# Nanobody mutations against a YCII-related domain

The target is a YCII-related domain-containing protein from Pseudomonadota.

Target sequence: MPQYIVICRMQDPLDPELQRKRAELRPAHIEGASKLQAEGKLLLGGMVQDEAGNPAGSGCICNFDNEAALWEWLDNDPWMLGGVWHSVEVIPFKVAEHYLKH

Starting nanobody, numbered sequentially along the chain: QVQLVESGGGSVQAGGSLRLSCAASGRTTSLRMMAWFRQAPGKERENVAVIRRNGDITYYAESVKGRFTISRDNAKNTVYLQMNSLKPEDTAVYYCAANRIYIHYENDEEEIAYWGQGTQVTVSS

Structure prediction before any mutation:
Amino acid sequence: MPQYIVICRMQDPLDPELQRKRAELRPAHIEGASKLQAEGKLLLGGMVQDEAGNPAGSGCICNFDNEAALWEWLDNDPWMLGGVWHSVEVIPFKVAEHYLKH
Amino acid sequence: QVQLVESGGGSVQAGGSLRLSCAASGRTTSLRMMAWFRQAPGKERENVAVIRRNGDITYYAESVKGRFTISRDNAKNTVYLQMNSLKPEDTAVYYCAANRIYIHYENDEEEIAYWGQGTQVTVSS
Repeated sequence: MPQYIVICRMQDPLDPELQRKRAELRPAHIEGASKLQAEGKLLLGGMVQDEAGNPAGSGCICNFDNEAALWEWLDNDPWMLGGVWHSVEVIPFKVAEHYLKH
Repeated sequence: QVQLVESGGGSVQAGGSLRLSCAASGRTTSLRMMAWFRQAPGKERENVAVIRRNGDITYYAESVKGRFTISRDNAKNTVYLQMNSLKPEDTAVYYCAANRIYIHYENDEEEIAYWGQGTQVTVSS
């Protein structure tokens, strides 16, 4: 199954209205992310931070059948729909075998 | 390492149509989106439309909705802008744009990595 690094960034992490919207939509985002984790699609997820430690976006390592399936998730995430995610970088990836030996 | 070449510009009467093309060459498989921008005389360059590599259209400027259609032919590495019901206000230099990073909704010109040289569109009353 293809793997990806995905990095989503906020346009302006210093905008207090954008931070409020991010926080407001976060429970719905977490619900969706928990479902993906349970399905084995989300391997690792986290908050991208600016240099001061403020929320500035999201990062993940994930599995999807293809990039189209990945974009179906991204397009329906509450943070995408709400404009919290401004830019999206998708990097084809392969987890090193060492980390698969658990 | 990506080059973009626009064609199809010209002069047309109001109410007419034009189809712009943008051929991409070089390392095009890394591109995640392509877009059209335009710059009218004395104005800032503005985003007209955005299309992702998979063909999803994610943005049209309000001033062109219902009249302009962005599309792509991946086999030819070419993106198109079909412009119908043209108005004098559509007179501008039209630029093809591309990025390796997808920028959601309206893009600012500072966010774009690759630009074409531009093609002039002139719409007469």

The structures and binding outcomes here are all predictions, with no experimental measurements behind them.

## CDR3 along the target strand, CDR2 beside the helix

Trial 1 makes D56E, I101R and Y102T in the starting nanobody, and the predicted outcome for engagement of the target is a large loss. In the parent, binder Tyr102 lies against target Trp71 and Val88 and pairs its backbone with that of Val88. Binder Ile101 rests on target Glu89, while binder Asp56 sits near the like charge of target Asp75. The variant cannot be placed reliably, so its contacts are unknown. Losing the aromatic ring is one plausible cause, and the parent stays.

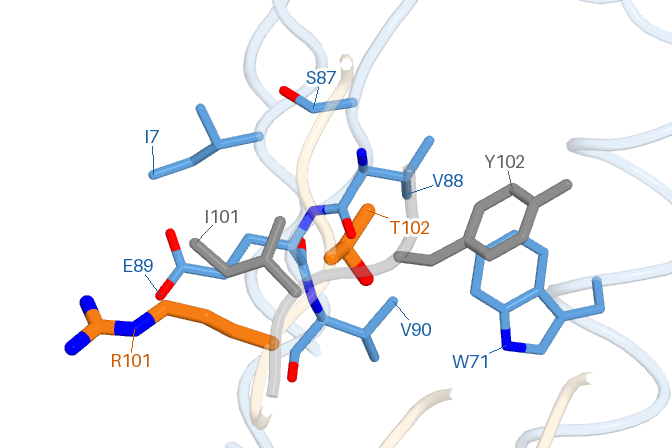
Y102T and I101R, laid onto the parent's pose near target Trp71, Val88 and Glu89, with old side chains gray, new ones orange and target residues blue. These views use one predicted model apiece and draw its polar contacts as dashes; the text counts only contacts that most of the models share.

Trial 2 makes R32K, I57K and H104N. Binding-wise, the variant is predicted to be improved. Binder Asn104 keeps the histidine's packing against target Met80 and His86 and its backbone pairing with His86, and adds hydrogen bonds to the backbone of target Met80 and Trp85. A small amide seems well suited to these main-chain groups, though its effect is not isolated.

Binder Lys32 keeps the salt bridge to target Glu67 but loses the arginine's hydrogen bond to the target Val90 backbone. Binder Lys57 grazes target Asp75, where isoleucine had no lasting contact. Elsewhere, binder Asn54, Tyr105 and Asp108 pick up target Trp71, Gly83 and Gln11, respectively. Binder Arg53 loses its salt bridge to Glu67, and binder Asp56 is no longer close to Asp75. This variant becomes the parent.

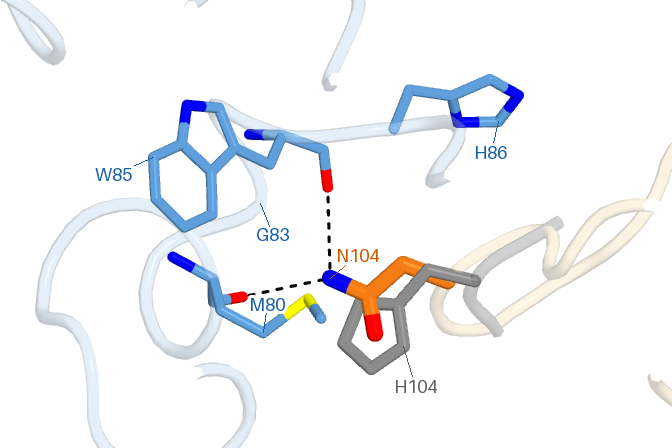
H104N among target Met80, Gly83, Trp85 and His86.

Trial 3 makes R52W and K57R, and the computed binding call is a large loss. Binder Arg52 does double duty in the parent, lying against target Trp71 and forming a salt bridge with target Asp75. Tryptophan cannot supply that charge, and arginine at binder position 57 apparently does not compensate. No dependable pose emerges to test this reading, and the parent is kept.

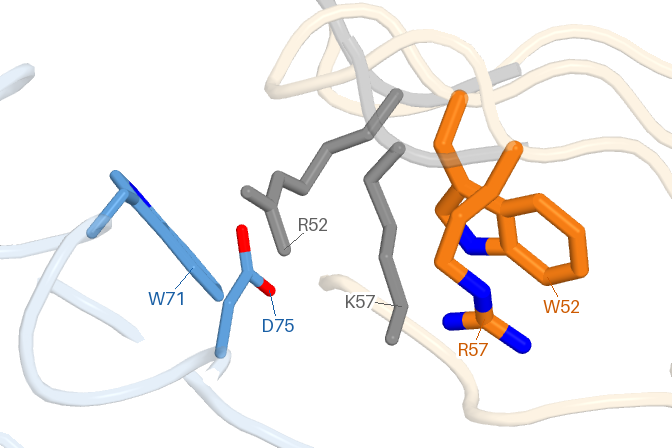
R52W and K57R beside target Trp71 and Asp75.

Trial 4 makes K57N, Y102H and D108S, and the modelled outcome for engagement is a loss. Binder His102 retains the tyrosine's contacts, but binder Asn57 no longer brushes target Asp75, and binder Ser108 drops the hydrogen bond to target Gln11. Binder Asn54 and Tyr105 also come off target Trp71 and Gly83. Either the smaller ring or the thinner periphery could be responsible. The parent stands.

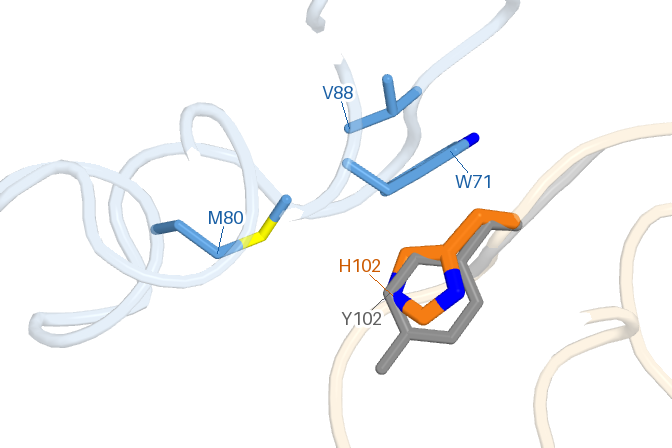
Y102H with target Trp71, Met80 and Val88.

Trial 5 makes R52L, Y102L and I103R. In predicted binding, the variant is severely impaired. It removes the charge facing target Asp75 and the ring against target Trp71, and replaces the compact binder Ile103 that lies on target His86 and Ser87. Weakening the helix and strand contacts together may be too much, but the pose is too uncertain to tell. Nothing carries forward.

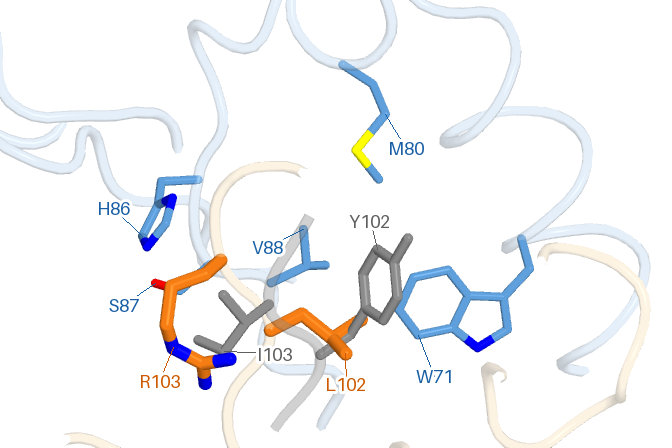
Y102L and I103R, laid onto the parent's pose near target Trp71, His86, Ser87 and Val88.

## Binder position 54 and the target helix

Trial 6 makes N54G, Y105W and E111G, and the predicted binding call is a large loss. Binder Gly54 only skims target Glu67 and Trp71, whereas asparagine rested on Trp71. Binder Trp105 loses the tyrosine's contacts with target Leu81 and Gly83, and binder Gly111 gives up its hydrogen bond and packing with target His86. Binder Asn104 also lets go of target Met80 and Trp85. A new salt bridge from binder Lys57 to target Asp75 appears too little in return, and the parent remains.

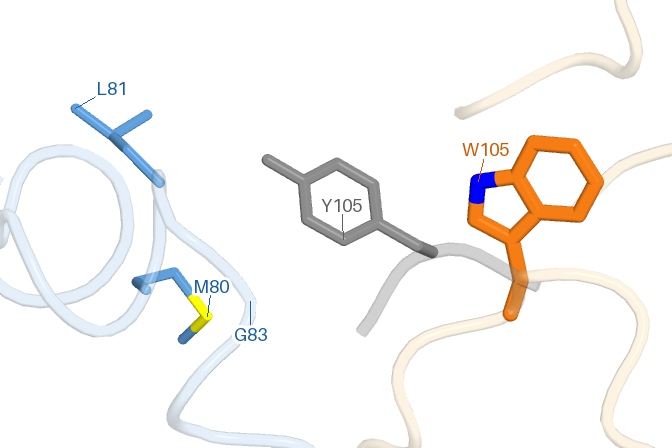
Y105W near target Met80, Leu81 and Gly83.

Trial 7 makes N54E and I103Y, and the expected outcome for engagement is a large loss. Binder Glu54 still touches target Trp71 but brings its carboxylate up to target Glu67, a likely repulsion. Binder Tyr103 keeps the isoleucine's partners, yet its neighbours shift: binder Tyr102 and Asn104 lose their packing on target Val88 and His86, and binder Tyr105 switches its hydrogen bond from target Leu81 to His86. The extra bulk may therefore contribute too. The parent is kept.

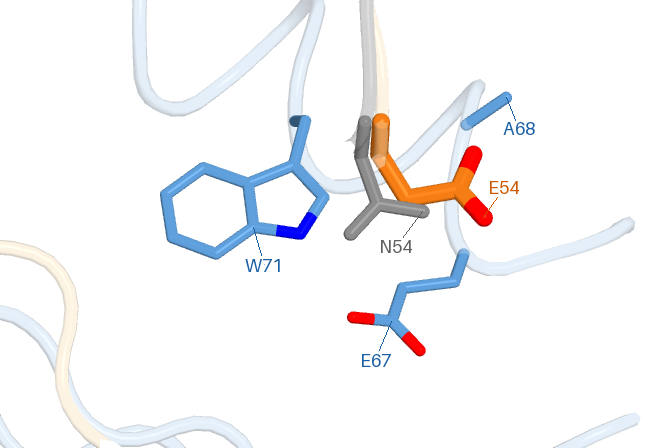
N54E beside target Glu67, Ala68 and Trp71.

Trial 8 makes N54Y and Y105G. Binding-wise, the variant is modelled as improved. Where asparagine met only target Trp71, binder Tyr54 spreads across Glu67, Ala68 and Trp71 and hydrogen-bonds to Glu67. A broad, neutral ring can cover this helix without repelling its acid, which probably explains the gain. Binder Lys32 also reaches target Val90.

There are costs. Binder Gly105 abandons target Leu81 and Gly83, binder Tyr102 loses its packing on target Val88, and binder Asp108 releases target Gln11. These appear affordable here, and both mutations pass into the parent.

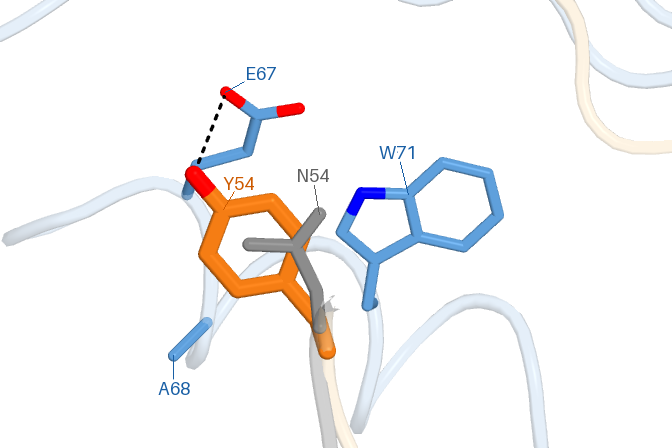
N54Y beside target Glu67, Ala68 and Trp71.

## The binder's acidic rim

Trial 9 makes D56S, D108T and E110S, and the computed binding call is a gain. None of these positions holds a persistent contact before or after, so direct contacts do not explain it. Shedding negative charge may help near an acidic target surface. Elsewhere, binder Lys32 settles against target Trp71 and binder Tyr102 against target Met80 and Val88, while binder Tyr54 loses its hydrogen bond to target Glu67. This variant becomes the parent.

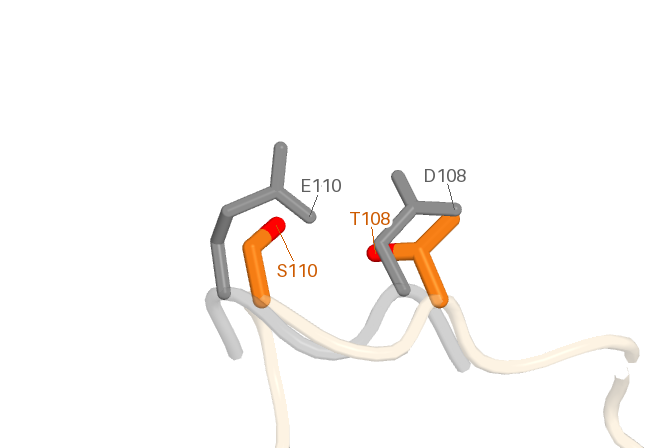
D108T and E110S, with no target residue near enough to be drawn.

## Around target Trp71 and His86

Trial 10 makes I101L and Y102F, and the predicted outcome for engagement is a loss. Binder Leu101 still lies on target Glu89, and binder Phe102 keeps target Trp71, Met80 and Val88, including the backbone pairing. The contacts offer no explanation, although the missing hydroxyl or the altered branching could matter. The parent stays.

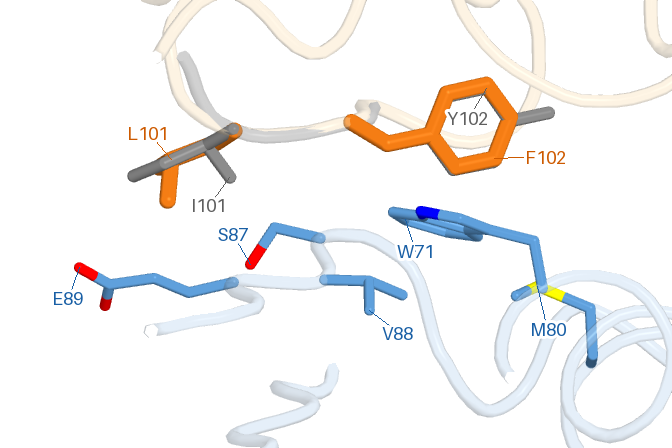
Y102F and I101L with target Trp71, Met80, Val88 and Glu89.

Trial 11 makes R52I, Y102V and N104Y. In computed binding, the variant is impaired. Binder Ile52 reaches neither target Trp71 nor Asp75, and the short binder Val102 packs only against Trp71. Binder Tyr104 touches target Met80 and Val88 but lacks the asparagine's hydrogen bonds to the Met80 and Trp85 backbone. The backbone pairing along the strand survives, which suggests that it needs support from the side chains. The parent is retained.

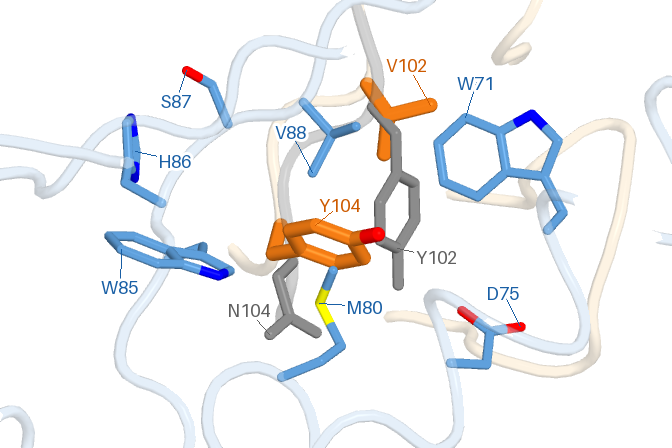
N104Y and Y102V among target Trp71, Met80, Trp85, His86 and Val88.

Trial 12 makes K32V, Y102M and I103A, and the modelled binding call is a large loss. Binder Val32 still touches target Trp71 but cannot form the salt bridge to target Glu67. Binder Ala103 keeps target His86 and loses Ser87, and binder Arg52 slips off Trp71. Since binder Met102 retains the tyrosine's partners, the lost charge and packing are the more visible suspects. The parent stands.

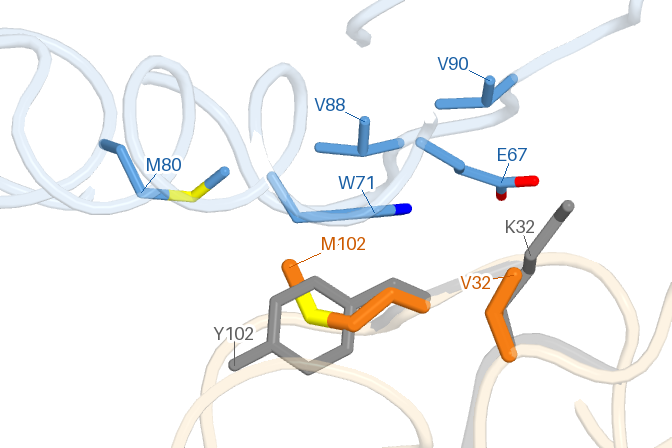
Y102M and K32V with target Glu67, Trp71, Met80 and Val88.

Trial 13 makes R52K, Y54Q and E111W, and the expected outcome for engagement is a large loss. Binder Lys52 preserves the contact with target Trp71 and the salt bridge to Asp75. Binder Gln54, however, keeps only Trp71, uncovering target Glu67 and Ala68, and binder Lys32 leaves Trp71. Binder Trp111 leans on target His86 without the glutamate's hydrogen bond. Reduced helix coverage and that missing bond may both count. The parent is kept.

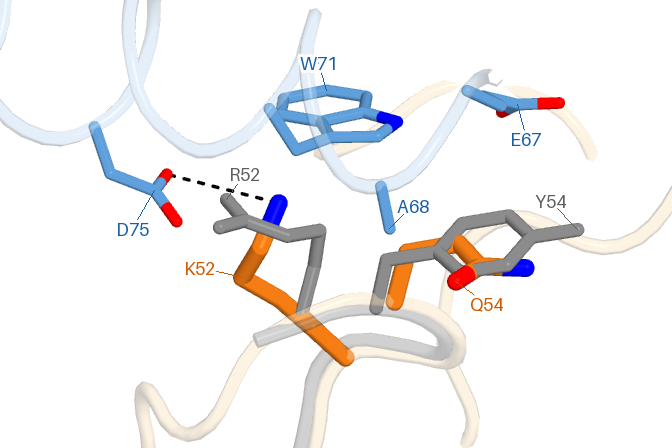
Y54Q and R52K along target Glu67, Ala68, Trp71 and Asp75.

Trial 14 makes K57R, G105Y and E111D. Binding-wise, the variant is predicted to be impaired. Binder Arg57 rests on target Asp75, which lysine only grazed, and binder Tyr105 recovers target Leu81 and Gly83. But binder Asp111, a methylene shorter than glutamate, scarcely reaches target His86, and binder Ile103 loses that histidine as well. Holding His86 thus seems worth more than regaining Leu81 and Gly83. Nothing carries forward.

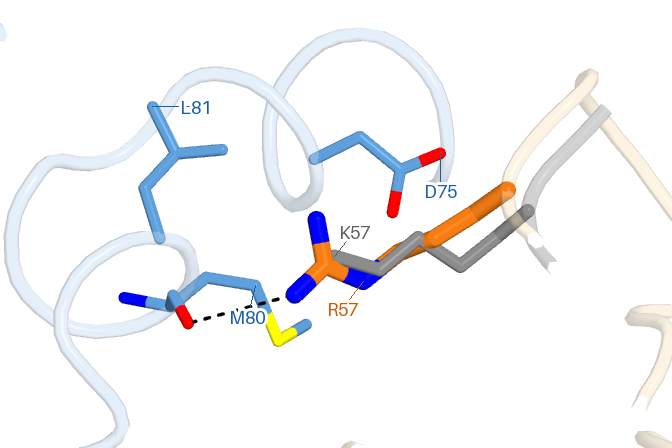
K57R near target Asp75, Met80 and Leu81.

Trial 15 makes R52K, Y102F and I103Y, and the computed binding call is a loss. Binder Phe102 and Tyr103 keep their predecessors' contacts. Binder Lys52 holds the salt bridge to target Asp75, but here both it and binder Lys32 come away from target Trp71. That sparser packing may outweigh a new hydrogen bond from binder Lys57 to the Asp75 backbone. The parent remains.

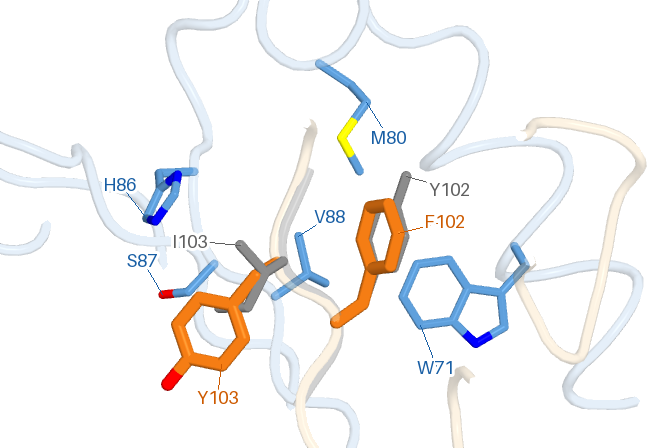
Y102F and I103Y with target Trp71, Met80, His86, Ser87 and Val88.

Trial 16 makes Y102I, I103L and E111M, and the predicted outcome for engagement is a large loss. Binder Ile102 keeps target Trp71 and the backbone pairing but no longer packs against target Met80 or Val88. Binder Leu103 and Met111 both lose target His86, and binder Lys32 leaves Trp71. Added contact between binder Lys57 and target Asp75 apparently cannot offset the looser fit along the strand. The parent stays.

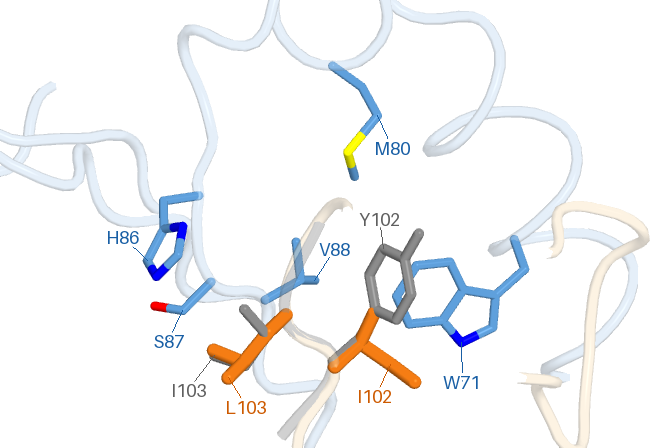
Y102I and I103L with target Trp71, Met80, His86, Ser87 and Val88.

## The whole interface

The best design comes from trial 9 and carries R32K, N54Y, D56S, I57K, H104N, Y105G, D108T and E110S. It is predicted to bind far better than the start, and its interface is modelled with confidence.

Final sequence: QVQLVESGGGSVQAGGSLRLSCAASGRTTSLKMMAWFRQAPGKERENVAVIRRYGSKTYYAESVKGRFTISRDNAKNTVYLQMNSLKPEDTAVYYCAANRIYINGENTESEIAYWGQGTQVTVSS

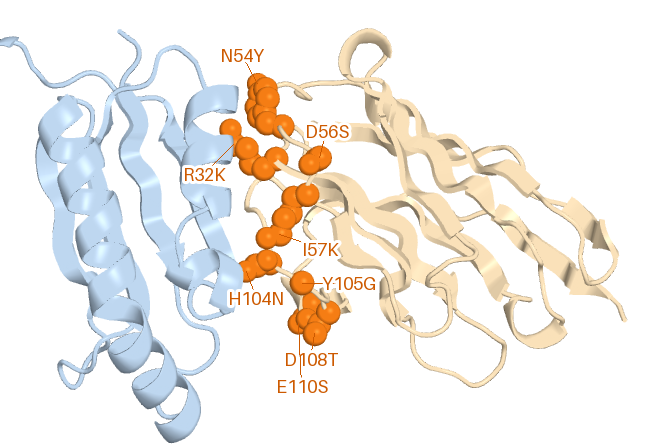
The final complex, with the target pale blue, the binder pale orange and the side chains that differ from the start as orange spheres.

Because every trial combines mutations, preferences at single positions are inferences. Along the target strand, the predictions favor a CDR3 whose positions 102 and 104 pair their backbone with target Val88 and His86. They favor tyrosine at binder 102 to span target Trp71, Met80 and Val88, and every variant replacing it fares worse, even with phenylalanine. They also favor compact isoleucines at binder 101 and 103, asparagine at 104 to bond with the target's main chain, and glutamate at 111, long enough to hydrogen-bond to target His86.

On the helix, the predictions favor positive charges at binder 32 and 52, with lysine facing target Glu67 and arginine facing target Asp75, both also lying against target Trp71. They favor a broad, neutral aromatic at binder 54 and fewer acids around the rim, while binder 105 can do without a side chain. They argue against placing an acid beside target Glu67, removing the charge at binder 32 or 52, shrinking the side chains around target Trp71, or trading contact with target His86 for peripheral gains.